# Fitting a minibinder to a flavin reductase

How does a small protein grip a surface that mixes positive charge with greasy and aromatic side chains? Charged groups need partners to make up for the water they lose, while nonpolar ones need a close fit. This site on a flavin reductase family protein from Bacillota posed both problems to a 73-residue minibinder. All structures and binding effects described here were computed, not measured.

Target sequence: MAEKRILAPTTVLYPAPVVLVSCGDFMGEKNALTVAWTGTVASDPPAVVIGIRPTRYSFGLIQRYGDFVVNLPRDEHVDILEYCGHVSGRAEDKFEKAGLTPDRPESVRAPLVKEFPVNIECKVKDRIPMGSHDLFIAEVMAVHVDPSVLTEGEIDAEKMRAIAYWNGKYYKLGEMVGKRNA

Starting binder: SREEALREARREYDDFLRWARLQGIELVPNPDGTFTYLPAPLPGPFEGPPSPEEIERVQAEARRLRRRLEALR

Computed backbone of the complex, before any changes:
């Protein structure tokens, strides 16, 4: 067995999720930004984190309104994710250009993205500067789910056609290789 | 004291320029008080270059911090 190589400190926490974060005001100024540096960080109350550079347009909107929506993609949304991850919302109306429909939230100001089958409303609880990115830690306030991705009340991974991100590449989930013991 | 204010202003200015570089924005000071923008590496996912407005906001803050520092010298 060969010894492992030691690399300088770097970001290799793969596979990563990939999500579309919408923010701003449903009735007003809004944006969408693709984020891979995200995750669930608590179960009670349910909480998530996202990492965003302070120079991004979405950063200011999230600070101003104190909330955002995490929209979970399907494999058909890769072009939208690439666009929203690389184009500034200050330069363009991303909802219009990407063909995205803002939808009314239940408990936050930020719009849902109607075309994405799962929308997670998040209210910011804290912001932690980490250097290149600041972390927004947020409580989940509501979850909207398209019934087409539900099986017996649970979000179904195969119906979702969920994707993962790996250093510039998008992958479908492969075959299920195990289940938690019951 | 003025000496303490100068140290704090220099630290704030140096820290801001370092932070800007982490955002992909290297600022080279010009003699006239402006800055020349150079791109800096942006490792990470979905790291398109900063927009012209993002660059201008960073340059504006750098100019304010530099003028504050120079006023204390």
């Amino acid at each position: 067995m060969a010894e492992k190589r030691i690399l300088a400190p770097t970001t290799v926490l793969y596979p990563a999720p990939v999500v579309l974060v919408s923010c701003g005001d449903f009735m007003g100024e809004k944006n969408a930004l693709t984020v891979a540096w995200t995750g669930t960080v608590a179960s009670d109350p349910p909480a998530v984190v996202i990492g965003i550079r302070p120079t991004r347009y979405s950063f200011g909107l999230i600070q101003r309104y104190g909330d955002f929506v995490v929209n979970l993609p399907r494999d058909e949304h890769v072009d939208i994710l690439e666009y929203c991850g690389h184009v500034s919302g200050r330069a363009e109306d991303k909802f219009e250009k990407a063909g995205l429909t803002p939808d009314r939230p239940e408990s936050v100001r930020a719009p849902l993205v109607k075309e994405f089958p799962v929308n997670i409303e998040c209210k910011v609880k804290d912001r932690i500067p980490m250097g290149s990115h600041d972390l927004f830690i947020a409580e989940v306030m509501a979850v909207h789910v398209d019934p087409s991705v539900l099986t017996e009340g649970e979000i179904d991974a195969e119906k979702m056609r969920a994707i993962a991100y790996w250093n510039g590449k998008y992958y479908k989930l492969g075959e299920m290789v195990g289940k938690r013991n019951a | 004291s003025r000496e303490e204010a100068l140290r704090e202003a220099r630290r704030e200015y140096d820290d801001f320029l370092r932070w800007a570089r982490l955002q992909g924005i290297e600022l080279v000071p010009n003699p006239d008080g402006t800055f020349t923008y150079l791109p800096a590496p942006l490792p990470g996912p979905f790291e398109g270059p900063p927009s012209p407005e993002e660059i201008e906001r960073v340059q504006a803050e750098a100019r304010r911090l530099r003028r504050r520092l120079e006023a204390l010298r």

In the starting model, W19, L22 and Q23 on the binder's first helix met the target loops around R53 and S132. A binder loop laid P45 and F46 against a patch including the target's A36 and Y165, and the second helix faced target R56 and R90. Each mutant was built on the working design, the best one up to that point.

## The acidic side chains

For the E47→R/E53→P mutant, predicted affinity declined. The binder's loop residue E47 had formed salt bridges with target R53 and R56, while its E53 only grazed target R90. The mutant could not be placed reliably. Charge repulsion or a proline disturbing the second helix could each have been responsible.

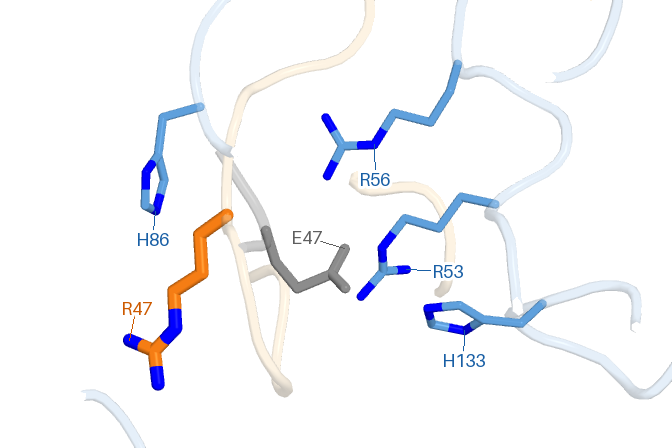
E47→R near target R53, R56, H86 and H133, with the old side chain gray, the new one orange and target residues blue. Each close-up shows one of several predicted models, with close polar atoms joined by dashes; only those that persist from model to model count as bonds in the text.

Introduced into the second helix, E53→G/E54→Q was a setback for modelled binding. Binder E54 had rested on target T55 and paired with R56, and no dependable binding mode emerged after the change. Glutamine lacks the charge for that pairing and glycine tends to loosen helices, so either may have hurt.

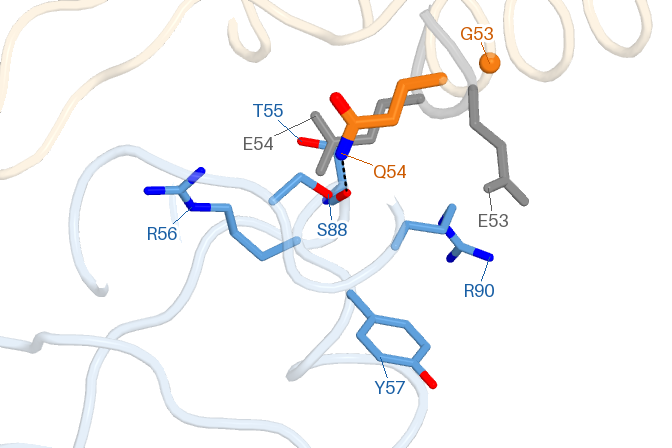
E53→G/E54→Q beside target T55, R56 and R90.

## The binder's loop

With P43→K included, the binder was expected to outbind the starting sequence, and this became the working design. Proline and lysine both hydrogen-bonded to target R53 through the backbone. The new hydrogen bonds lay elsewhere, from binder W19 to the target's G131 backbone and from binder Q23 to target R53. Releasing proline's constraint may have let the binder settle differently.

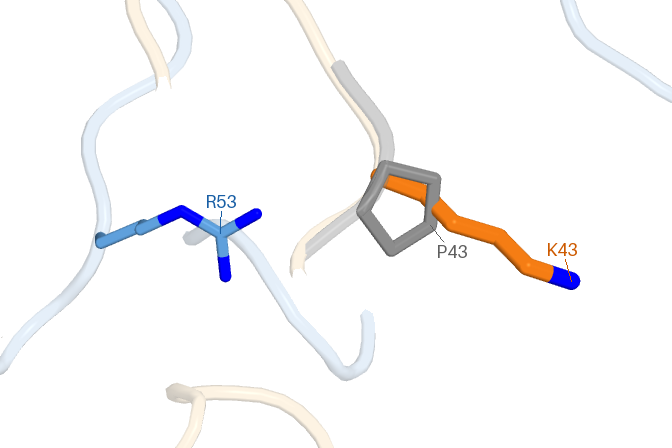
P43→K next to target R53.

As for L42→V, computed binding was essentially unaffected, and leucine stayed. It had brushed target R53 and R56, whereas the shorter valine brushed only R53. A backbone hydrogen bond from binder G48 to target R56 also disappeared, at no evident net cost.

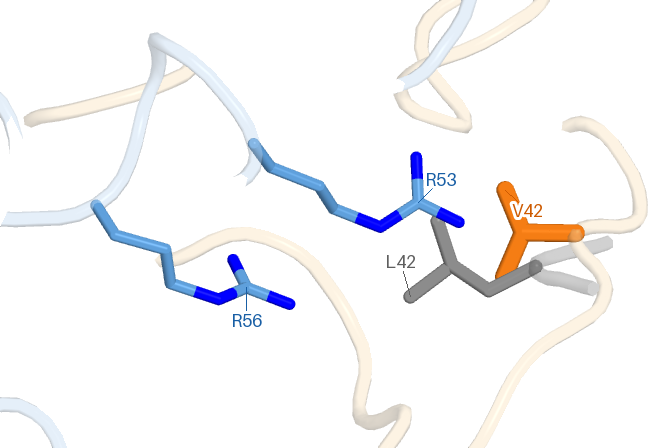
L42→V with target R53 and R56.

The predicted outcome of F46→P/E47→A was a loss of binding. Binder F46 had nestled among target V18, T34, A36, G85, Y165 and Y170, but proline reached only T34. Alanine gave up E47's salt bridge to target R53, and binder Q23 lost its bond to that arginine. New contacts from binder L42 and G48 apparently did not compensate, though the damage could not be assigned to either replacement alone.

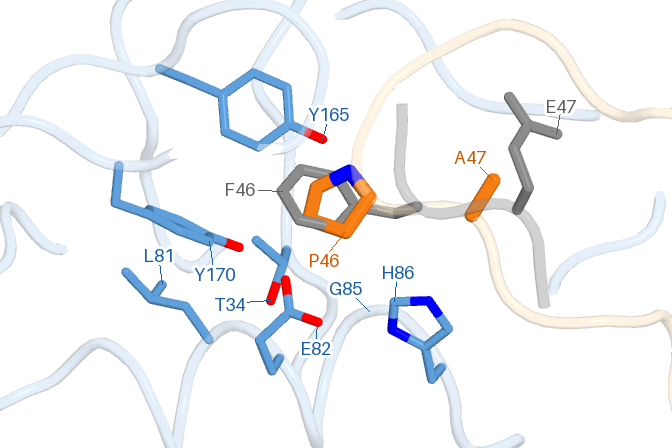
F46→P/E47→A among target T34, G85, H86, Y165 and Y170.

The G44→D/E47→P mutant was predicted to be better able to bind, and both replacements were kept. Where glycine had skimmed target W37, aspartate lay against target R53, formed a salt bridge with it and hydrogen-bonded to H133. Proline traded E47's salt bridge for a backbone hydrogen bond to target H86.

Nearby, binder P45 exchanged packing against target Y165 for a backbone hydrogen bond, and F46 drew away from target V18 and A36. In effect the loop's negative charge had moved. A better-placed acid, a stiffer loop or both could explain the gain.

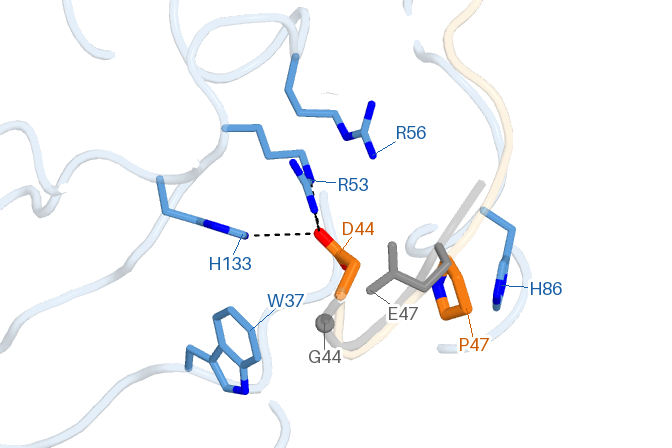
G44→D/E47→P with target W37, R53, H86 and H133.

## The glutamine on the first helix

For Q23→I/E53→A, computed affinity fell sharply, leaving no trustworthy model of the complex. Binder Q23 had hydrogen-bonded to target R53 and the S132 backbone, which isoleucine's side chain cannot do. Alanine also removed the salt bridge that binder E53 by now made with target R90.

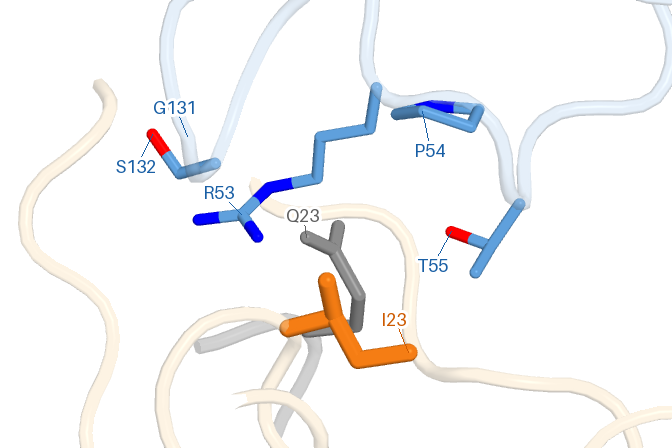
Q23→I beside target R53, T55 and S132.

Bringing in Q23→L/E53→Q was a large setback for predicted binding, again without a reliable placement. Leucine offered roughly glutamine's bulk without its hydrogen-bonding amide, and binder position 53 stayed polar but lost its charge. Keeping similar sizes at these positions was apparently not enough.

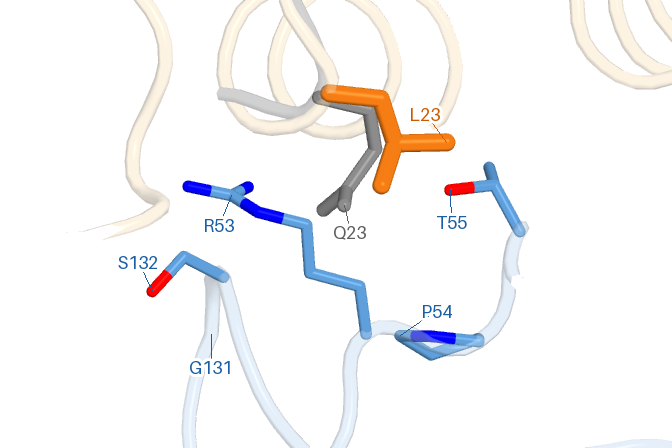
Q23→L laid onto the earlier design's pose, near target R53, T55 and S132.

Carrying Q23→A/K43→Y, the binder was expected to fall far short of the working design, and its position on the target became uncertain. Alanine removed the amide, while tyrosine put a bulky ring where the binder's backbone bonded to target R53. Binder E53 was intact this time, strengthening the suspicion that Q23 mattered, although tyrosine could also have done harm.

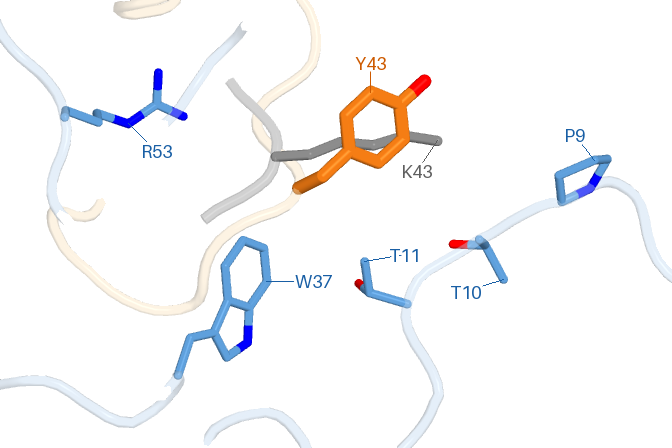
K43→Y near target T10, T11, W37 and R53.

## Around the target's R53 and W37

With L42→V/I55→V, modelled binding improved, and the pair joined the working design. Binder V42 now sat against target R53, which leucine had only grazed. Position 55, on the binder's second helix, made no lasting target contact before or after. Since L42→V alone had been neutral earlier, the gain may have depended on the remodelled loop or on an indirect effect of I55→V.

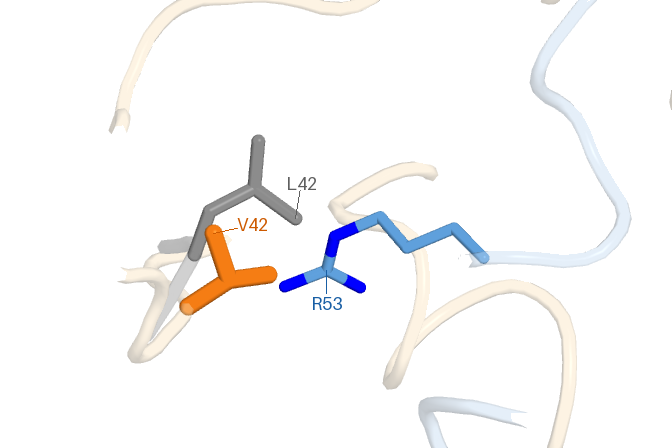
L42→V beside target R53.

The computed outcome of D44→L was a large loss of binding, with no convincing bound arrangement. Leucine resembles aspartate in shape but could supply neither the salt bridge to target R53 nor the hydrogen bond to H133. This lone replacement suggested that the acid's polar interactions were central to the loop's hold.

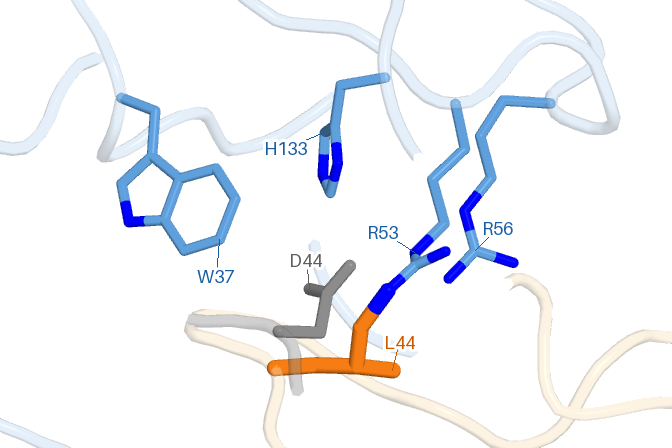
D44→L among target W37, R53, R56 and H133.

The K43→Y/P45→Y mutant was predicted to be far less able to bind and could not be positioned with confidence. Binder K43 had bonded to target R53 through its backbone, and P45 had fitted against target A36 and W37 while bonding to Y165. The large rings may have crowded the site, or losing proline may have changed the loop's shape.

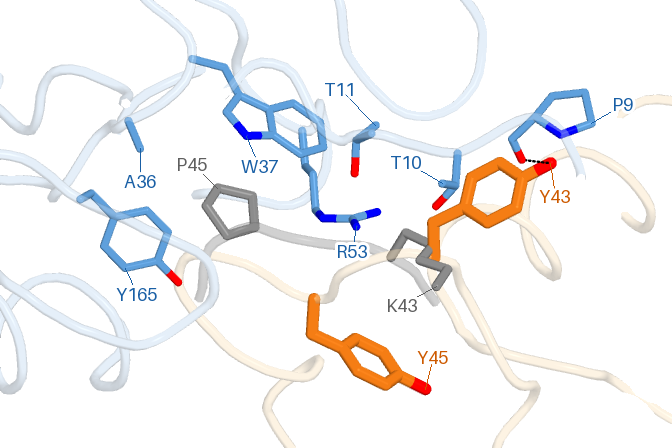
K43→Y/P45→Y with target A36, W37, R53 and Y165.

## The helix facing the target's R90

For R57→Q, predicted affinity held steady, and the replacement was not kept. Binder R57 had lain against target R90 despite their like charges. Glutamine made a hydrogen bond there instead, and binder F46 regained contact with target A36. The contacts did not explain why this tidier chemistry brought no gain.

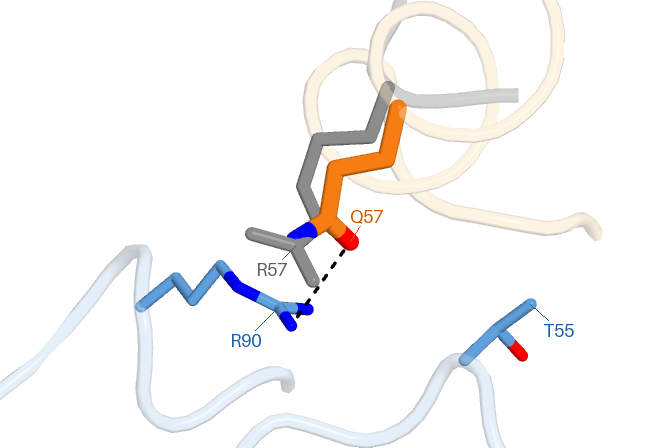
R57→Q near target T55 and R90.

Introduced together, E53→F/R57→Q were neutral for modelled binding and were set aside. Phenylalanine still leaned on target R90 but lost the salt bridge, and glutamine found no steady partner. Contacts also shifted around binder W19, Q23 and F46. The bridge to R90 therefore looked dispensable, at least with binder R57 gone too.

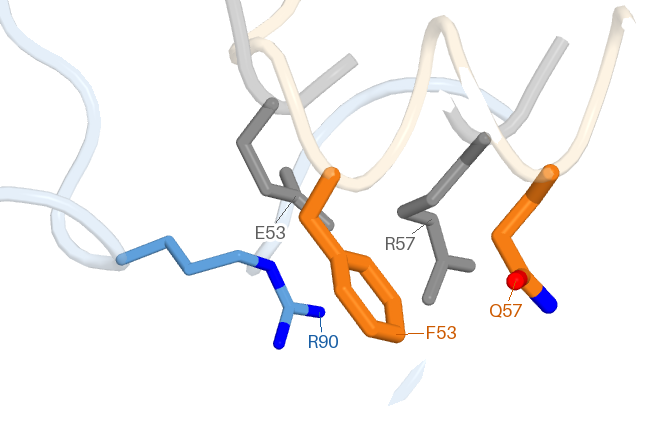
E53→F/R57→Q facing target R90.

With S51→T/R57→Q, the binder was expected to track the working design closely, so neither was adopted. Threonine, like serine, only skimmed target S88 from the binder's loop. Glutamine again hydrogen-bonded to target R90 without apparent benefit.

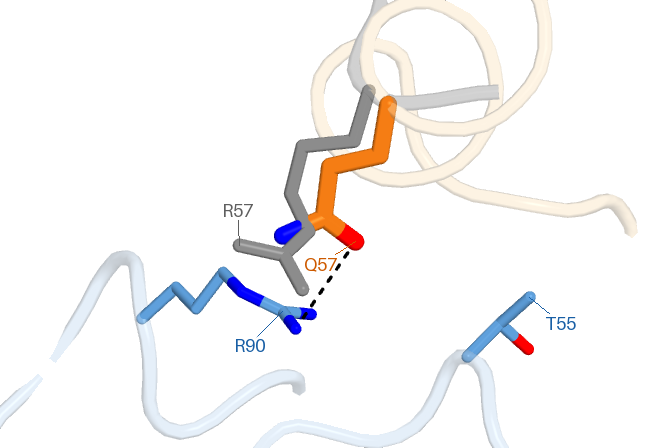
R57→Q with target T55 and R90.

In the case of Q23→N/R57→I, computed binding suffered badly, and no credible complex emerged. Asparagine keeps the amide but is a carbon shorter, perhaps too short to reach both target R53 and the S132 backbone. Isoleucine replaced the arginine that had touched target R90. Binder position 57 had tolerated glutamine, making Q23→N the likelier cause without proving it.

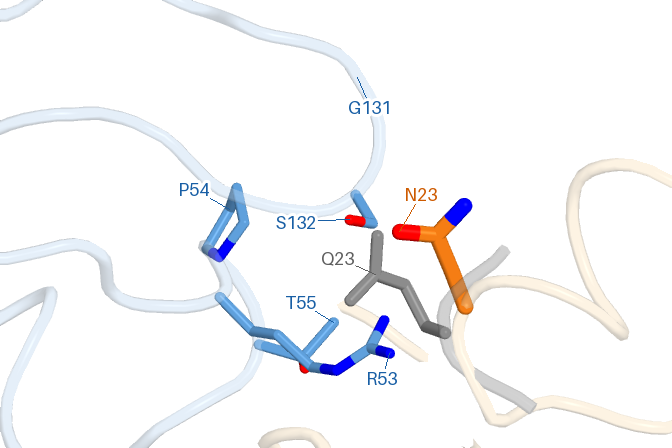
Q23→N beside target R53, T55 and S132.

## The nonpolar patch and its surroundings

The predicted outcome of F46→L was a steep loss of binding. The binder's phenylalanine had spanned target T34, V35, G85, H86 and Y165, while leucine retained only T34 and Y165. Binder K43 also lost its backbone bond to target R53, though G48 gained one to target R56. Being greasy was apparently not enough for a surface suited to a broad, flat ring.

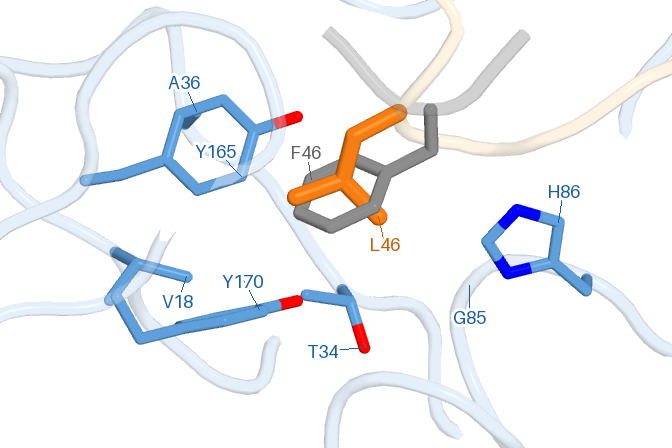
F46→L among target T34, G85, H86 and Y165.

The S51→T mutant was expected to be about as able to bind as the working design, which stayed unchanged. The extra methyl group left the contact with target S88 marginal, and binder R57 slipped off target R90 without a clear penalty.

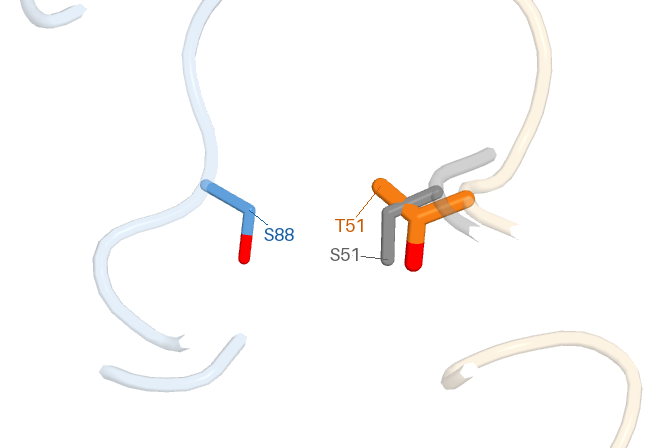
S51→T next to target S88.

## What this target wants from a binder

The best design carried L42→V/P43→K/G44→D/E47→P/I55→V. It was predicted to bind far better than the start, with a confidently modelled interface.

Final binder: SREEALREARREYDDFLRWARLQGIELVPNPDGTFTYLPAPVKDPFPGPPSPEEVERVQAEARRLRRRLEALR

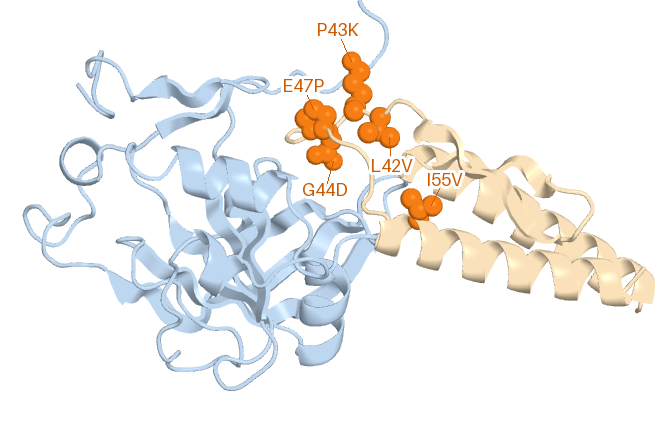
The final complex, with the target pale blue, the binder pale orange and side chains that differ from the start as orange spheres.

The predictions favored a binder loop that served both chemistries of the site: an aspartate at 44 for target R53 and H133, and a broad aromatic ring at 46 for the patch around target T34 and Y165. Leucine was a poor substitute at either position. Lysine was preferred to proline at binder position 43, while support for prolines at 45 and 47 and valines at 42 and 55 came only from paired replacements.

On the binder's helices, the favored design kept nonpolar W19 and L22 against the target's loops, acidic E54 beside target R56, and the amide of Q23 between target R53 and S132. Every mutant lacking that glutamine was predicted to bind far worse, although each carried another replacement. Binder positions 51, 53 and 57 accepted some changes without gain. The predictions argued against shrinking the ring at 46 or removing the acid at 44 and, less certainly, against replacing Q23, putting tyrosine at 43 or 45, or placing a positive charge at 47.